# A nanobody on the helices of a colicin immunity protein

The surface covered by this nanobody was a largely helical face of a colicin immunity protein from Pseudomonadota, where acidic side chains lay among aromatic and aliphatic ones. All structures and binding effects described here were calculated, and experiments would be needed to confirm them.

Target sequence: MLEEIKEKIIKNSFVDEIRTNMAFNEDAYMGLISSLGELSNILKGSDFVDKELALYLYTIPQMIRNAYVSFDGKENNPEIEFRLEDAWIELDALVIDCLS

Starting nanobody: QVQLVESGGALVQPGGSLRLSCAASGFTLSDYGVRWYRQAPGKEREWVAGMFALTNRTSYEDSVKGRFTISRDDARNTVYLQMNSLKPEDTAVYYCNVRYGGFYWGQGTQVTVSS

Structure prediction before any mutation:
Amino acid sequence: MLEEIKEKIIKNSFVDEIRTNMAFNEDAYMGLISSLGELSNILKGSDFVDKELALYLYTIPQMIRNAYVSFDGKENNPEIEFRLEDAWIELDALVIDCLS
Amino acid sequence: QVQLVESGGALVQPGGSLRLSCAASGFTLSDYGVRWYRQAPGKEREWVAGMFALTNRTSYEDSVKGRFTISRDDARNTVYLQMNSLKPEDTAVYYCNVRYGGFYWGQGTQVTVSS
């Protein structure tokens, strides 16, 4: 059901954990990926998405990109930098898939 | 089918050089960040070096900076790890790794640095 998947995306902690702690929660990330994949399937063939959901779809990859850019060589933790790039590439593709 | 295959590992003397290869099939390697890891006997796998997809910037673990260099040949869909001034501490199985929908690892290639 669309409302159930939308709530899962909105309540998912991945982006908030990055923003507040710069912590890459792999379980939250996998949950977000799964929920976006389900959303893409539900929206297949639809020309409409509500504005609240559209805002989250816009915001998710943007926040991860911002976190990636903020490293700018300042952190001595290249592994999280690589994971943020992974996440940005994946989330951007999934959001595009949801809106296509 | 997505696959990564490492090669080039060998037995070398301290101070020697090796070039490892990571050949990818089933996807375009240059679109994704590629990392090299290594695992010595009895130790956990550790990150060694990587190349970012979006900027082509390279990054190295402190103990290998200045000795190891990543390069990529897009025509061959292959990433290389040039290892110079090898030390016994570099002895390990070396793996390449990419995130392409899931994590993919090669089978590993053994590097042994010993007299």

Numbering ran sequentially along each chain, without an antibody scheme. The target presented F82 amid the acids E79, E81, E85 and D86, with I89 and E90 further along the helix. Every change was made in the nanobody, and each candidate was compared with the reference, the best design up to that point.

## The helix from target E81 to E90

The first candidate combined F52L and L54T in CDR2 with R99Y in CDR3, and was predicted to bind more tightly than the start. Leucine kept the phenylalanine's contacts with target Y68, E81, F82 and E85, while threonine added hydrogen bonds to Y68 and E85. Tyrosine traded a salt bridge with target E90 for a hydrogen bond and lay against R83, where arginine had faced a like charge. These gains plausibly outweighed the loss of nanobody G101's backbone bond to E90, and all three changes entered the reference.

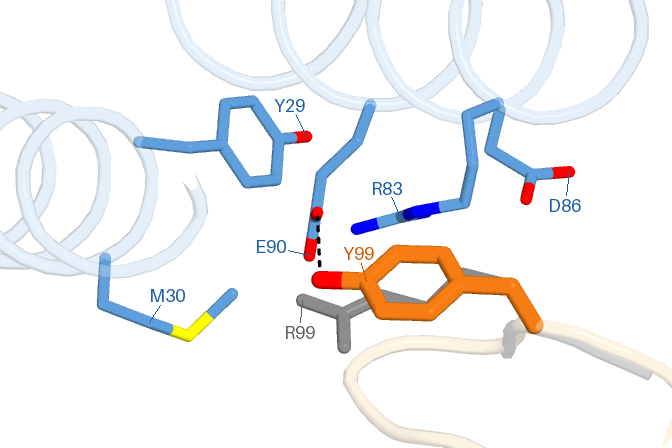
R99Y near target R83, D86 and E90, with the old side chain gray, the new one orange and target residues blue. Dashes in these pictures mark polar contacts in a single prediction; only those that persist from model to model count as bonds in the text.

D31Q, L52R and Y99R together were predicted to be strongly deleterious. No reliable binding arrangement emerged, so only the former contacts offered clues. Position 52 had lain against two target rings, perhaps an awkward place for a charge. Arginine at 99 had been accommodated in the starting design.

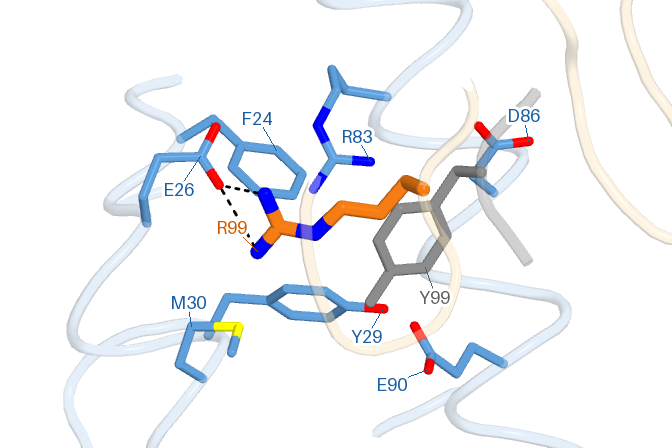
Y99R beside target R83, D86 and E90.

With D31F, R35Y and Y99K, predicted binding was far weaker, again without a dependable model. Nanobody R35 in CDR1 had rested on target F82 and formed a salt bridge with D86, a charge pairing that tyrosine could not supply.

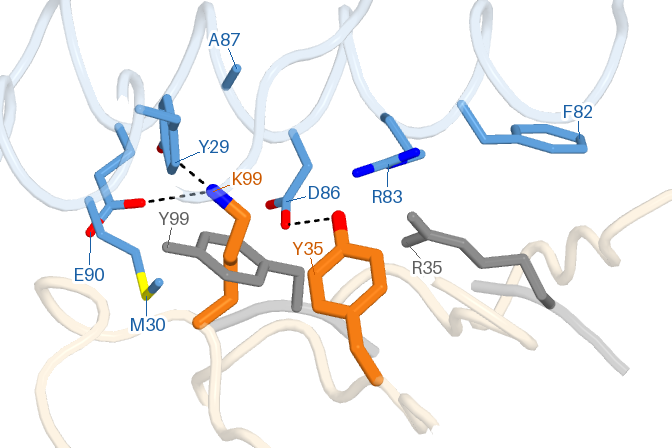
Y99K and R35Y near target F82, D86 and E90.

## CDR1 and CDR2 around target F82

Y32T, G50D and T54S were predicted to destabilize the complex greatly, leaving its geometry uncertain. Nanobody Y32 had covered target I89, and T54 had touched W88, so smaller residues may have sacrificed packing. Aspartate at 50 also risked burying a charge beside target F82.

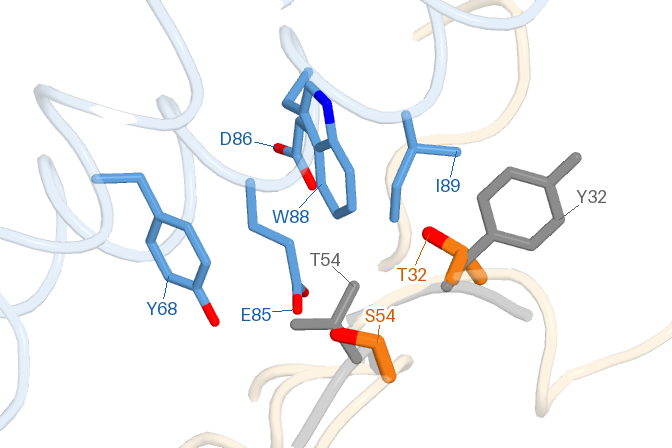
T54S and Y32T overlaid on the earlier pose, near target E85, W88 and I89.

The combination of R35W, G50N and T55G was expected to bind much more weakly and could not be placed with confidence. Tryptophan removed the charge that had paired with target D86, and asparagine added bulk where glycine had only grazed F82.

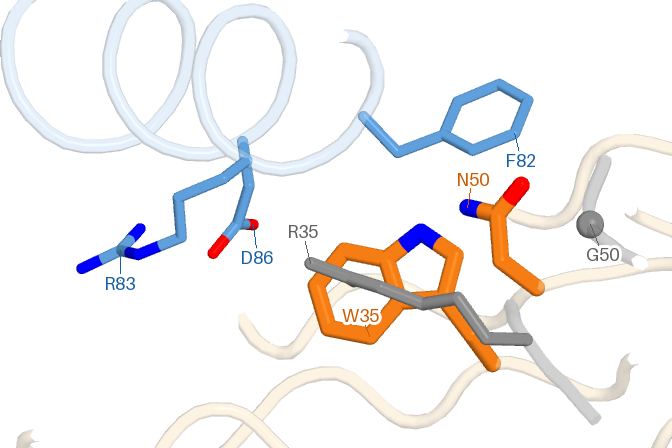
R35W and G50N beside target F82, R83 and D86.

A large predicted loss followed G50D, L52A, S59R and Y99S. The pose was unresolved, but alanine and serine were probably too short to preserve the broad contacts of L52 around target F82 and Y99 around D86.

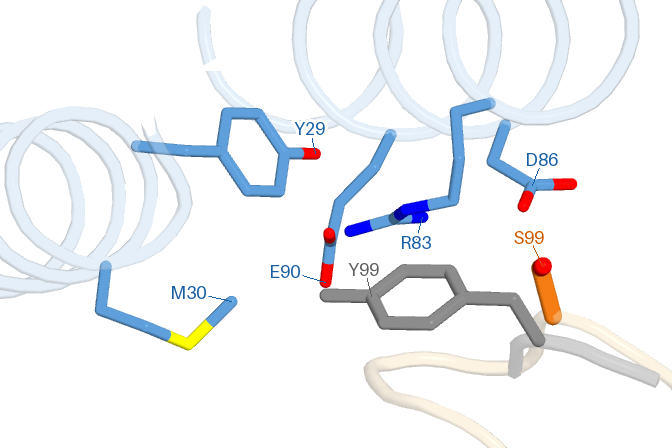
Y99S overlaid on the earlier pose, near target R83, D86 and E90.

Y32L, G50M, A53R and S59D were also predicted to be highly deleterious, with no trustworthy complex. The backbone of nanobody A53 had hydrogen-bonded to target E85, and large side chains at 50 and 53 might have prevented such a close approach.

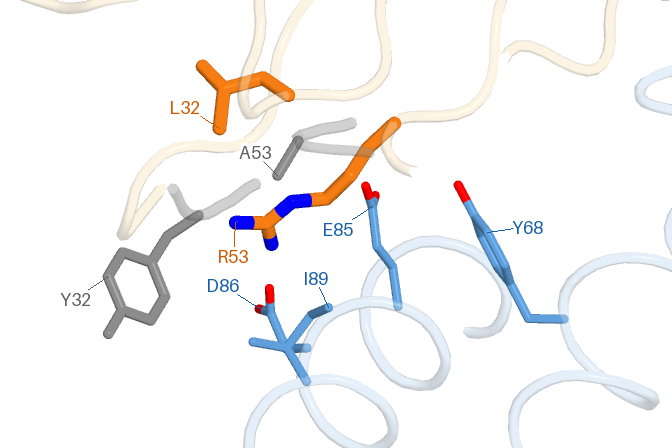
A53R and Y32L near target Y68, E85 and I89.

G33P, S59D and G102D were predicted to stabilize the complex, and this candidate became the reference. Glycine 33 had scarcely reached target E85, whereas proline nestled against F82, E85 and D86. Aspartate 59 gained contact with F82 but sat near the like charge of E81, and position 102 still made no steady contact. Nanobody W47 gained packing on F82, while T54 lost its bond to Y68. Added nonpolar contact was a plausible explanation, although no change was tested alone.

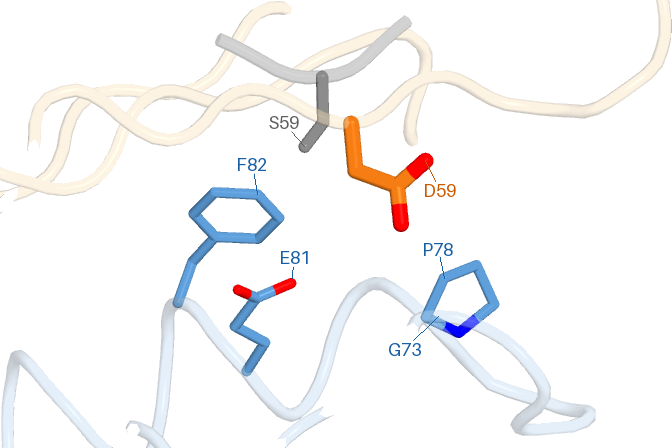
S59D beside target P78, E81 and F82.

R35S, G50A, L52Y and Y99S produced a far weaker predicted binder whose position remained unclear. The two serines gave up side chains that had reached target D86 and E90, so even the small addition at 50 could not be judged separately.

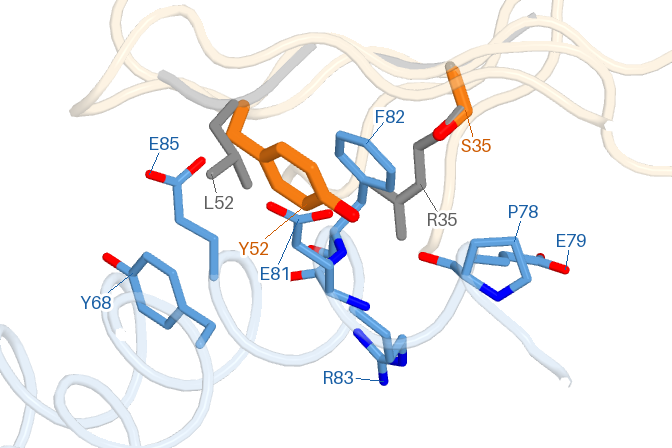
L52Y and R35S overlaid on the earlier pose, near target Y68, F82 and E85.

For P33R, M51V and R57I, the prediction was severe destabilization, without a credible pose. Arginine may have been too large for the proline's place against the helix, and isoleucine could not retain nanobody R57's salt bridge with target E81.

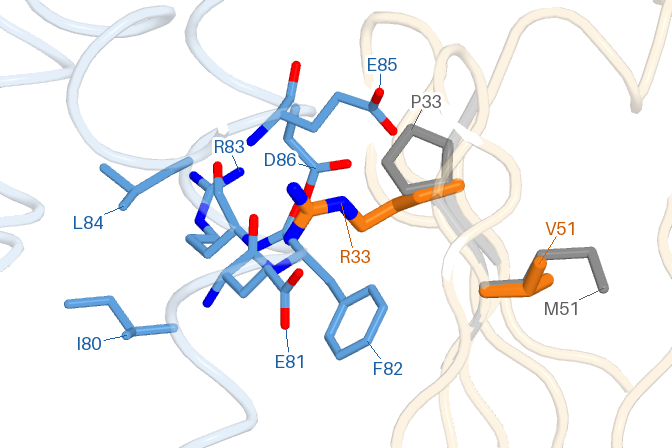
P33R and M51V overlaid on the earlier pose, near target F82, E85 and D86.

G50M, L52E and F103I were likewise computed to be strongly deleterious, and gave no convincing arrangement. Glutamate at 52 would have faced target E81 and E85, suggesting repulsion. The aromatic ring at 103, which had leaned on target R83, was also removed.

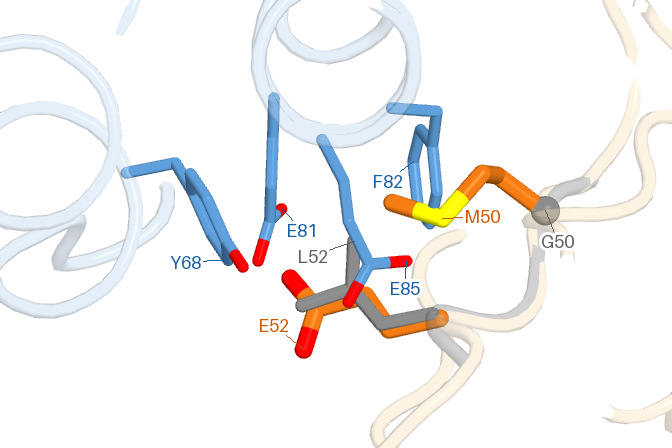
L52E and G50M overlaid on the earlier pose, near target E81, F82 and E85.

## The contacts at target E81 and E90

D31N, V34P, N56S and D59S were predicted to be beneficial and were all carried into the reference. The restored serine 59 hydrogen-bonded to target E81 while staying against F82, so relief of acid–acid repulsion was a reasonable inference. Position 31 still only brushed target I89, and positions 34 and 56 had no lasting contacts. Nanobody P33 no longer pressed on D86.

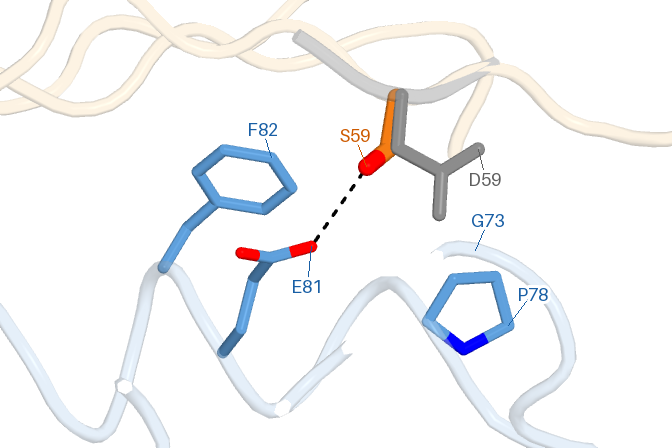
D59S beside target P78, E81 and F82.

The candidate with Y32F, Y99K and F103Y was predicted to bind more weakly. Phenylalanine 32 still covered target I89, and lysine 99 formed a salt bridge with E90. However, positions 99 and 103 both lost their packing against R83, and tyrosine 103 only skimmed D86. Nanobody T54 gained contact with target Y68, and R57 exchanged packing on F71 for a bond to the V69 backbone. The new salt bridge apparently did not repay the lost packing.

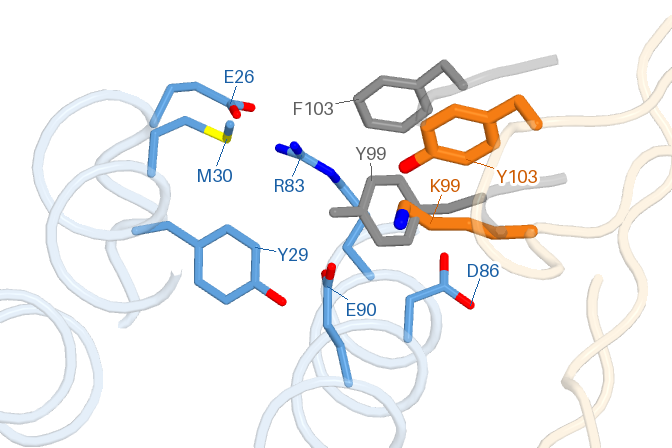
Y99K and F103Y near target R83, D86 and E90.

## The helix and the loop at target F71

R35Y, M51L and L52M brought a steep drop in predicted binding and no well-defined complex. The exchanges at 51 and 52 were chemically mild, making the removal of R35's partnership with target D86 the likelier cause.

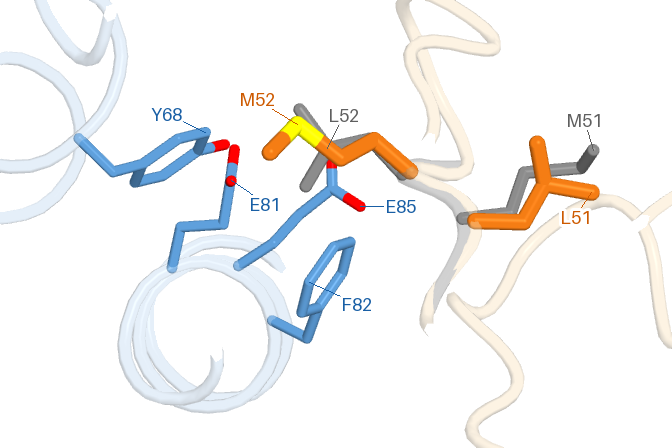
L52M and M51L overlaid on the earlier pose, near target Y68, F82 and E85.

P33L, R35W, L52F and R57F were predicted to destabilize the complex heavily, leaving the placement in doubt. In the reference, R57 paired with target E81, lay against F71 and hydrogen-bonded to the backbones of Y68 and F71. Phenylalanine could offer none of those polar interactions, and R35's charge was gone too.

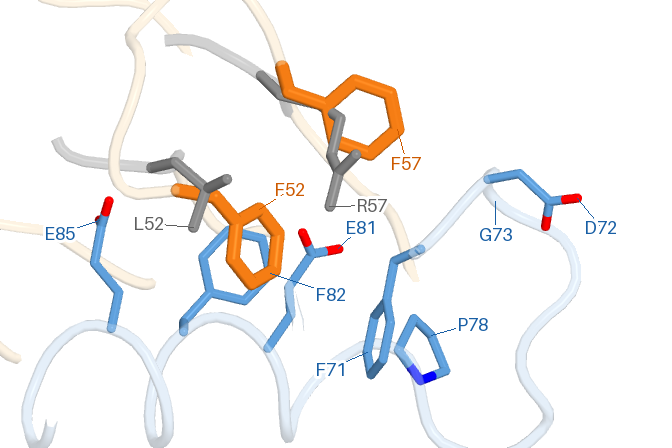
L52F and R57F overlaid on the earlier pose, near target F71, E81 and F82.

L29I, P33A, Y100V and D102G were predicted to be deleterious. Alanine 33 kept the contact with target F82 but lost E85, while the other three positions made no steady contact before or after. Nanobody Y37 lost packing on target E79, and R57 let go of F71. The contacts did not reveal which change caused those more distant shifts.

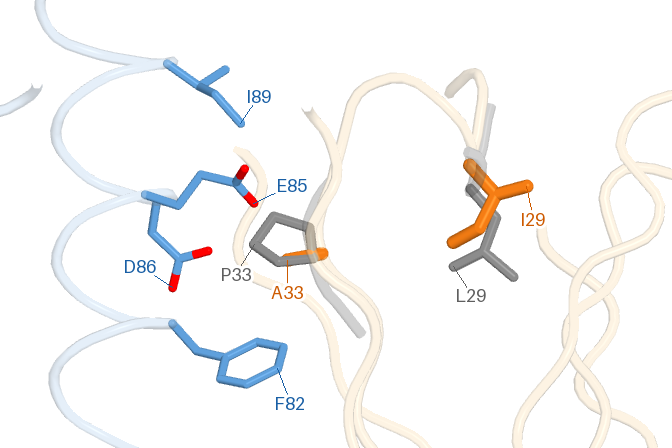
P33A and L29I near target F82, E85 and I89.

With R35N, A53L and R57L, modelled binding was much weaker and no pose was secure. Both arginines that had paired with target acids were removed, which probably cost two anchors at once.

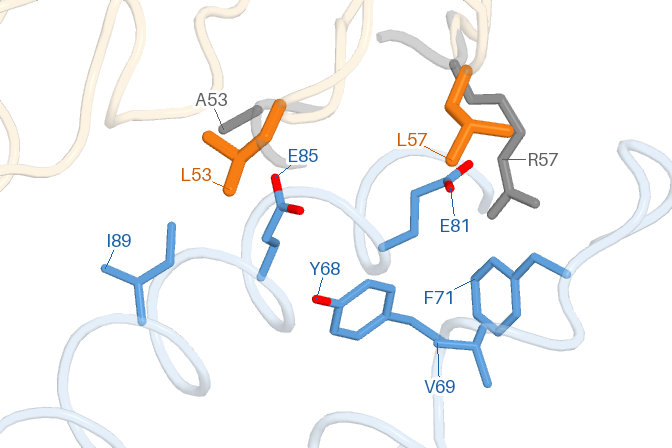
R57L and A53L overlaid on the earlier pose, near target F71, E81 and E85.

## The whole interface

The best design was the reference established by D31N, V34P, N56S and D59S. It also carried G33P, F52L, L54T, R99Y and G102D, and was predicted to bind far more tightly than the start, with a confidently modelled interface.

Final sequence: QVQLVESGGALVQPGGSLRLSCAASGFTLSNYPPRWYRQAPGKEREWVAGMLATTSRTSYEDSVKGRFTISRDDARNTVYLQMNSLKPEDTAVYYCNVYYGDFYWGQGTQVTVSS

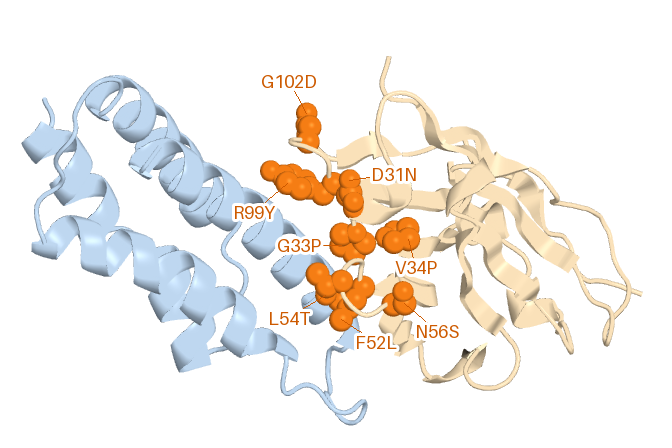
The final complex, with the target pale blue, the nanobody pale orange and side chains differing from the start as orange spheres.

The predictions favored nonpolar cover for target F82, supplied by nanobody P33, W47 and L52, surrounded by partners for the acids. R35 and R57 paired with target D86 and E81, while Y37, T54 and S59 hydrogen-bonded to E79, E85 and E81, respectively. The backbone at 53 and 54 also held E85. Rings at 32, 99 and 103 covered target I89 and R83, with Y99 reaching E90 as well.

The predictions disfavored replacing either arginine, enlarging G50 or A53, putting a charge at 52, or shrinking Y99. Because changes always came in groups, these remained inferences. Overall, the modelled target favored close packing with well-placed polar partners over simply adding positive charge.